# Side-chain substitutions in a nanobody against a CRM domain-containing protein

The target is a CRM domain-containing protein from Betaproteobacteria.

Target sequence: MMLNNKQIKALKAEAHHLKTTVSIGSKGITNQVISEITNTINFHELIKIQIQSDTKEDRLKIAKEICQATESEFVQLIGKQAVIFKRKDEESKFSI

Starting nanobody, numbered sequentially along its chain: EVQLVESGGGLVQAGGSLRLSCVASGITISNRRMAWYRQPPGNERDWVATINGDEVVYADSVKGRFTVSRDNAKNTLYLQMNSLEPEDTATYYCWDSRNKIWGQGTLVTVSS

Predicted complex (target, then binder):
Amino acid sequence: MMLNNKQIKALKAEAHHLKTTVSIGSKGITNQVISEITNTINFHELIKIQIQSDTKEDRLKIAKEICQATESEFVQLIGKQAVIFKRKDEESKFSI
Amino acid sequence: EVQLVESGGGLVQAGGSLRLSCVASGITISNRRMAWYRQPPGNERDWVATINGDEVVYADSVKGRFTVSRDNAKNTLYLQMNSLEPEDTATYYCWDSRNKIWGQGTLVTVSS
């Protein structure tokens, strides 16, 4: 499901208070990282992850690849922190 | 009804190659987000690769060795597996994220 601009703005507002839940190191997108992110986002729906890469371009690329792998949506990247979203099918905390 | 049918699995020696096929019916796979997963014996199902439009993202463990492609005319998704290792031994599954449908799986056994 692709997010429109109104949905992205709402999720950015919700994400302001989030603490980083998962960090991605220099090893890239490992199965362990994807499994951890999948479990975390399935529970919390909106999470903040840290990407330990030196360039913004590379961090954005990694964030979007993670979204493809976890079937989540990209919300924003600020510094090394990316916000991603995956709405639950049932009992979601988000009405979008 | 939507169905995904995997085939092409078998026994192969380390260093060898296999190409898996996933034939879809009830959906059109062109430009669609689809994925390959695998389940090693006694373990949980692991993500292998996702294709969405023309872009493919691979798990780090298979990057450079596995290639996903699709043939829109045959409505078939492929997984080309090269330089196979014993840890690639698993049942491989095709996944359609929109309908949340798995195929039945095809077993790949890599012997040393």
């Amino acid at each position: 499901m692709m997010l429109n601009n109104k949905q992205i703005k709402a999720l950015k507002a919700e994400a302001h208070h989030l603490k980083t839940t998962v960090s991605i190191g220099s090893k890239g997108i490992t199965n362990q990282v994807i499994s951890e992110i999948t479990n975390t986002i399935n529970f919390h729906e909106l999470i903040k992850i840290q990407i330990q890469s030196d360039t913004k371009e590379d961090r954005l690329k990694i964030a979007k690849e993670i979204c493809q792998a976890t079937e989540s949506e990209f919300v924003q990247l600020i510094g090394k922190q990316a916000v991603i979203f995956k709405r639950k099918d049932e009992e979601s905390k988000f009405s979008i | 009804e939507v169905q995904l049918v995997e085939s092409g699995g078998g026994l192969v020696q380390a260093g060898g190659s296999l190409r898996l096929s996933c034939v879809a019916s009830g959906i059109t796979i062109s430009n669609r987000r689809m994925a390959w997963y695998r389940q090693p014996p006694g373990n949980e199902r692991d993500w292998v690769a996702t294709i969405n439009g023309d872009e493919v993202v691979y798990a780090d463990s298979v990057k450079g060795r596995f290639t996903v492609s699709r043939d829109n005319a045959k409505n078939t998704l492929y997984l080309q597996m090269n330089s196979l290792e014993p840890e690639d031994t698993a049942t491989y599954y095709c996944w359609d994220s929109r309908n949340k449908i798995w195929g039945q799986g095809t077993l790949v056994t890599v012997s040393s």

All structures and outcomes here are computed predictions, untested by experiment.

## 1. R33L

The nanobody's R33, in CDR1, rests against target loop residue E71. Substituting leucine brings a predicted loss, so the starting design remains the baseline. The variant cannot be placed reliably on the target, perhaps because a short hydrocarbon suits the acidic E71 less well than a long, positive side chain does.

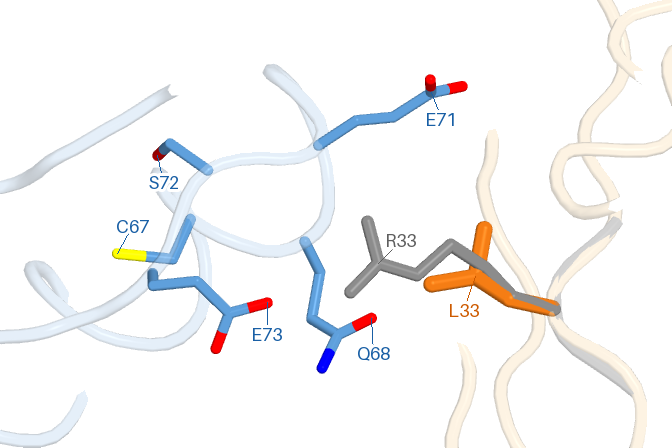
R33L laid onto the baseline pose near target Q68 and E71, with the old side chain gray, the new one orange and target residues blue. Each close-up shows one of several predicted models, with close polar atoms joined by dashes; the text counts only contacts that most of the models share.

## 2. E55F

E55, in CDR2, has no consistent partner on the target. Phenylalanine here gives a predicted gain and enters the baseline. The ring lies against target helix residue Q68, which nanobody V57 no longer contacts. Covering the helix surface probably helps, as may removing a negative charge near target E65.

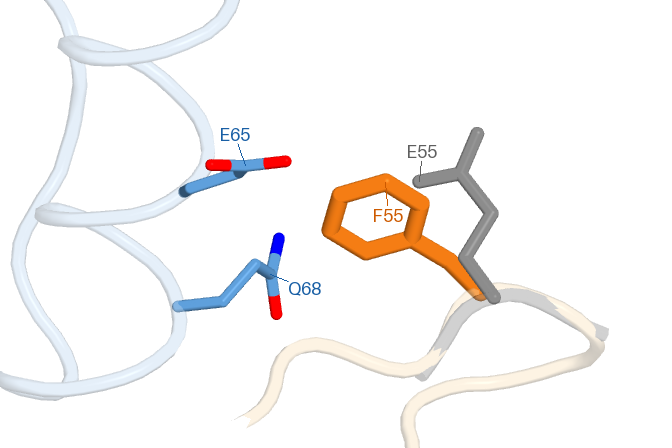
E55F beside target E65 and Q68.

## 3. R33M

Methionine replaces the CDR1 arginine that leans on target E71. The predicted loss is large, and no dependable binding arrangement emerges. Methionine is long and flexible but neutral, which suggests that reach alone cannot replace arginine's charged tip.

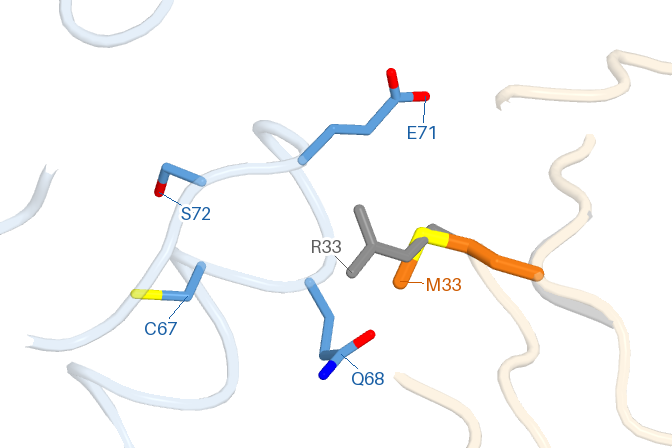
R33M laid onto the baseline pose near target C67, Q68 and E71.

## 4. S30E, V56I and A59P

S30 in CDR1 and V56 in CDR2 make no lasting target contact, while A59 in CDR2 grazes target I29 and N31. Together the substitutions yield a large predicted gain, and all are carried forward.

P59 sits against target N31, whereas E30 and I56 stay unengaged. Nanobody W47 adds a backbone hydrogen bond to N31, F55 reaches target K64, and nanobody D60 trades its hydrogen bond and packing with target I29 for contact with T30. Proline may settle this segment against the target, but its share of the gain is not isolated.

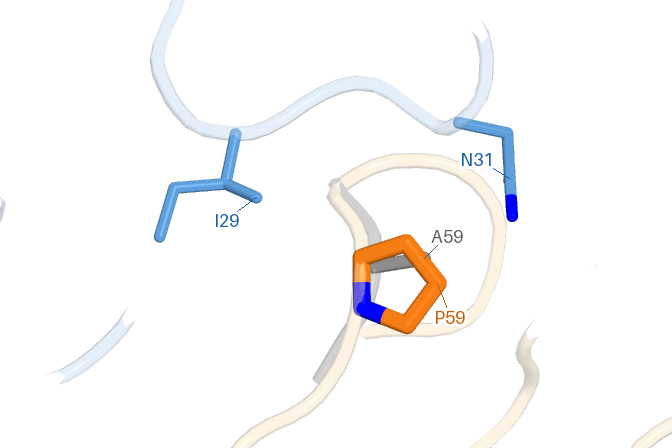
A59P beside target I29 and N31.

## 5. R33W and K100H

R33 contacts target E71, and K100, in CDR3, now only brushes target D89. Introducing tryptophan and histidine causes a large predicted loss and leaves the nanobody's placement uncertain. Both substitutions remove positive charge near an acidic residue, and the earlier trials make R33 the likelier cause.

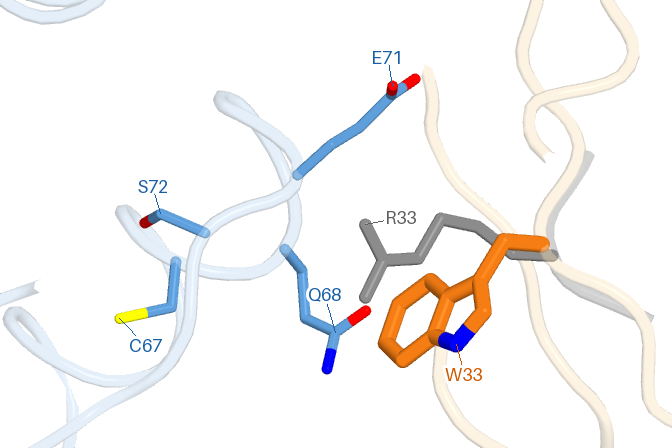
R33W laid onto the baseline pose near target Q68, E71 and S72.

## 6. T50Q

T50, in CDR2, lies against target Q68. A large predicted loss follows its replacement by glutamine, with no trustworthy geometry to inspect. The space beside the helix may fit a compact threonine but not a longer amide.

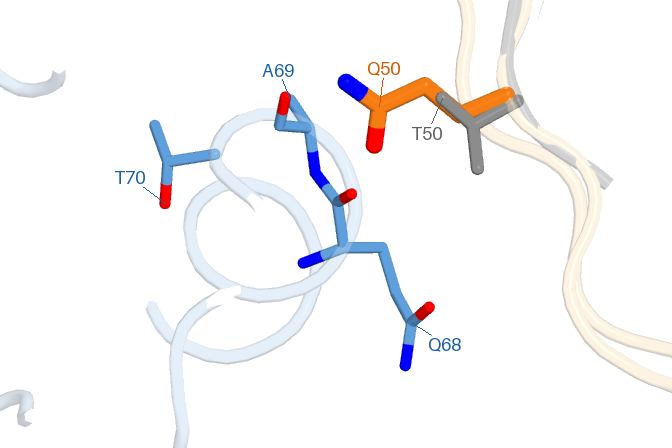
T50Q laid onto the baseline pose near target Q68, A69 and T70.

## 7. R33F and P59M

This trial alters both the CDR1 arginine at target E71 and the CDR2 proline at target N31. The result is a large predicted loss, without a well-defined complex. Losing arginine could be explanation enough, so little can be concluded about methionine at 59.

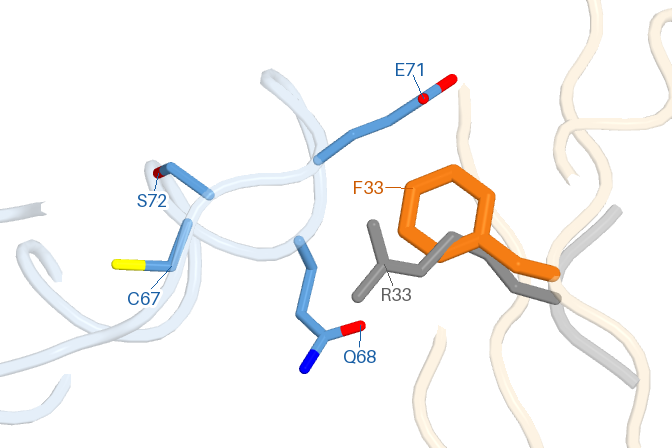
R33F with target C67, Q68, E71 and S72.

## 8. R33F, F55Y and P59A

In the baseline, R33 meets target E71, F55 covers target K64, E65 and Q68, and P59 touches target N31. Changing all three produces a large predicted loss, and the contacts cannot be assigned with confidence. The missing arginine may again dominate, masking any effect of tyrosine's hydroxyl or the return to alanine.

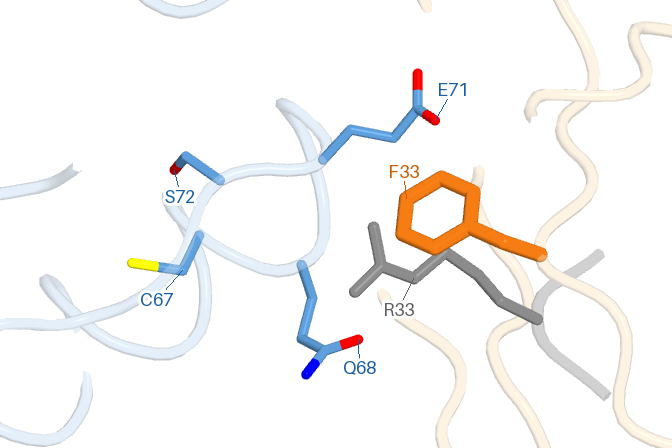
R33F near target Q68 and E71.

## 9. R33Y, V57L and S97R

R33 and the CDR3 residue S97 both touch target E71, while V57 in CDR2 touches target E65. The combination leads to a large predicted loss.

The nanobody now docks differently. Y33 meets target G28 and hydrogen-bonds to E65, and L57 lies on target E65 and A69. R97 forms a salt bridge with target D58 and a hydrogen bond to the backbone of target S26. These plausible interactions apparently do not compensate for giving up the original arrangement.

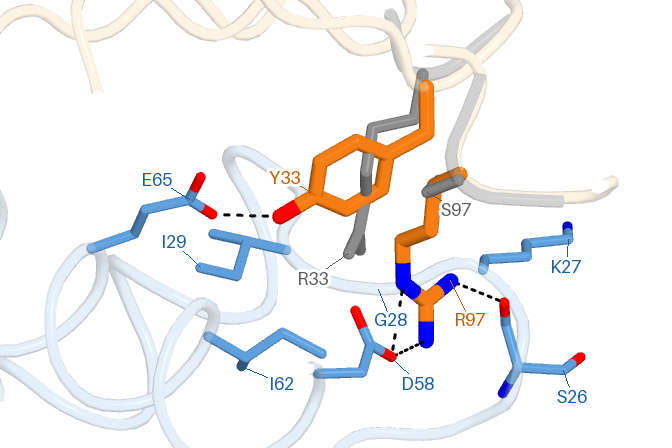
S97R and R33Y, with the baseline laid onto the variant's pose, near target S26, G28, D58 and E65.

## 10. W95N

W95, in CDR3, hydrogen-bonds to target E71. With asparagine in its place, there is a large predicted loss. N95 finds no stable partner, although nanobody S97 picks up a hydrogen bond to E71. Asparagine can also donate hydrogen bonds, but probably lacks the reach and bulk of the indole.

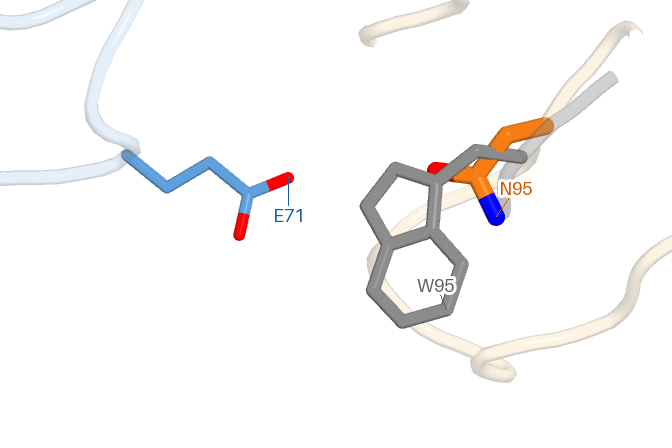
W95N beside target E71.

## 11. R33A, F55Y and P59I

The residues replaced are R33 at target E71, F55 over target K64, E65 and Q68, and P59 at target N31. The variant shows a large predicted loss and no reliable docking. Alanine removes most of the side chain that met E71, a likely cause, though the three effects cannot be separated.

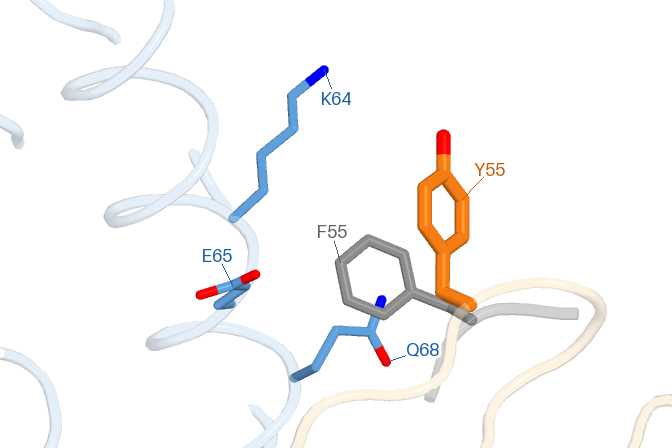
F55Y with target K64, E65 and Q68.

## 12. R32S and P59V

R32, in CDR1, has no persistent target contact, and P59 rests on target N31. Serine and valine deliver a predicted gain, and both join the baseline.

S32 remains unengaged, while V59 touches target T30 as well as N31. Nanobody D46 gains contact with N31, and nanobody S61 loses its hydrogen bond there. In CDR3, S97 switches from packing against target E71 to hydrogen-bonding with it. Branched valine may fit the target surface better, though removing the charge at 32 could also contribute.

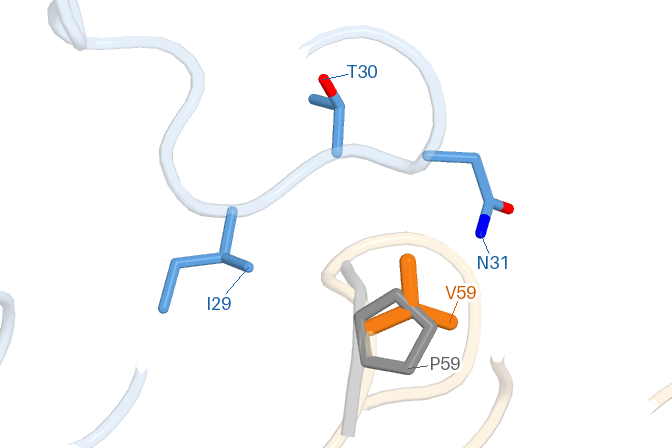
P59V beside target I29, T30 and N31.

## 13. V57I

V57, in CDR2, lies against target helix residue E65. Lengthening it by one carbon results in a predicted loss. I57 reaches target Q68 and A69 as well as E65, but nanobody T50 loses its contact with Q68. The added bulk seems to disturb a neighbor's fit.

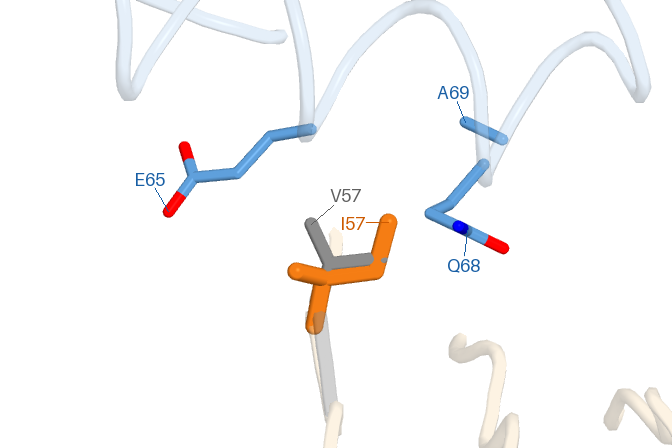
V57I beside target E65, Q68 and A69.

## 14. N52H, F55G and S97N

N52, in CDR2, both touches and hydrogen-bonds to target Q68. F55 spans target K64, E65 and Q68, and S97 hydrogen-bonds to target E71. Replacing them incurs a large predicted loss.

H52 and G55 only skim Q68, whereas N97 keeps the hydrogen bond to E71 and adds packing. The damage therefore probably arises in CDR2, where an amide hydrogen bond and an aromatic surface disappear together.

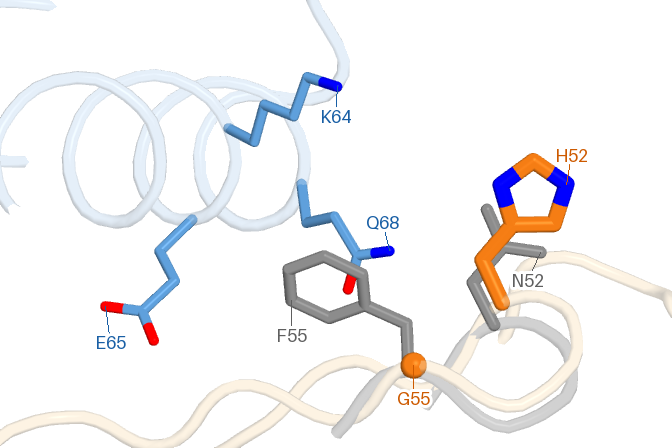
F55G and N52H with target K64, E65 and Q68.

## 15. F55L, V59L and K100R

F55 covers target K64, E65 and Q68, V59 meets target T30 and N31, and K100 grazes target D89. The outcome is a predicted loss.

L59 keeps valine's partners and R100 forms a salt bridge with D89, but L55 retains only Q68. Nanobody T50 and N52 stop packing against Q68, and W47 loses its backbone hydrogen bond to target N31. A looser fit along the helices plausibly outweighs the new ion pair.

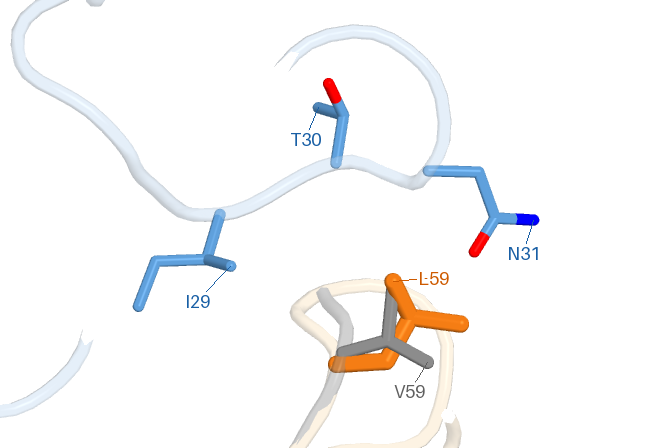
V59L beside target I29, T30 and N31.

## 16. F55K

Lysine replaces the CDR2 ring that lies across target K64, E65 and Q68. This gives a predicted loss. K55 holds no steady contact despite the nearby acidic E65, although nanobody V57 regains target Q68. Since glutamate also fares worse than phenylalanine, the site appears to prefer a broad nonpolar surface to either charge.

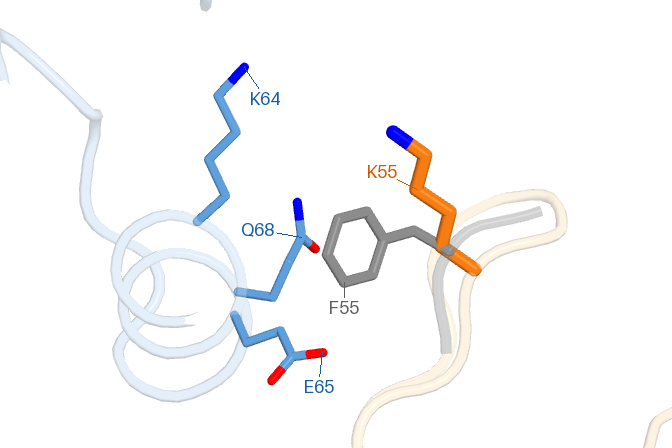
F55K beside target K64, E65 and Q68.

## The resulting design and the target's preferences

The best design is that of trial 12, a large predicted gain over the start. It carries S30E, R32S, E55F, V56I and A59V, the last by way of proline.

Final sequence: EVQLVESGGGLVQAGGSLRLSCVASGITIENSRMAWYRQPPGNERDWVATINGDFIVYVDSVKGRFTVSRDNAKNTLYLQMNSLEPEDTATYYCWDSRNKIWGQGTLVTVSS

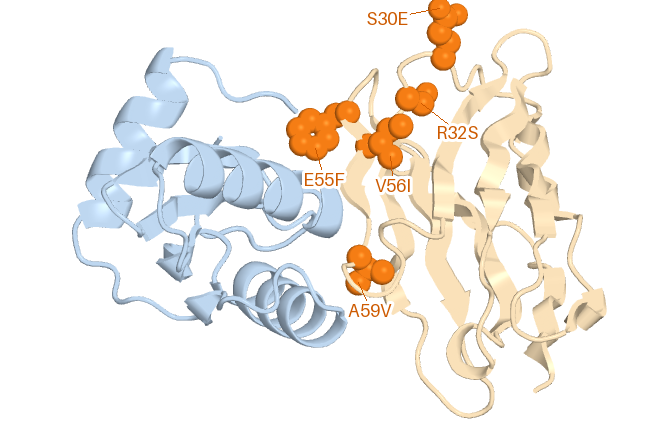
The final complex, with the target pale blue, the nanobody pale orange and side chains that differ from the start as orange spheres.

At target E71, the predictions favor a nanobody with arginine at 33 and tryptophan at 95, accompanied by a small hydrogen-bonding residue at 97. Along the target helix bearing K64, E65 and Q68, they favor phenylalanine at 55, compact T50 and V57, and the amide of N52. Near target T30 and N31, a modest nonpolar residue such as valine appears to suit position 59, although no trial changes it alone. The framework completes the modelled interface: W47 contacts target N31, I34 and A69, D46 touches N31, and D60 pairs backbone to backbone with target I29.

The predictions disfavor neutral replacements for nanobody R33, as every variant containing one loses ground. They also argue against longer side chains at 50 and 57, a short one at 95, and charged or smaller residues at 55. Extra contacts, even salt bridges, bring no predicted gain here when the existing fit around target Q68 and E71 is disturbed.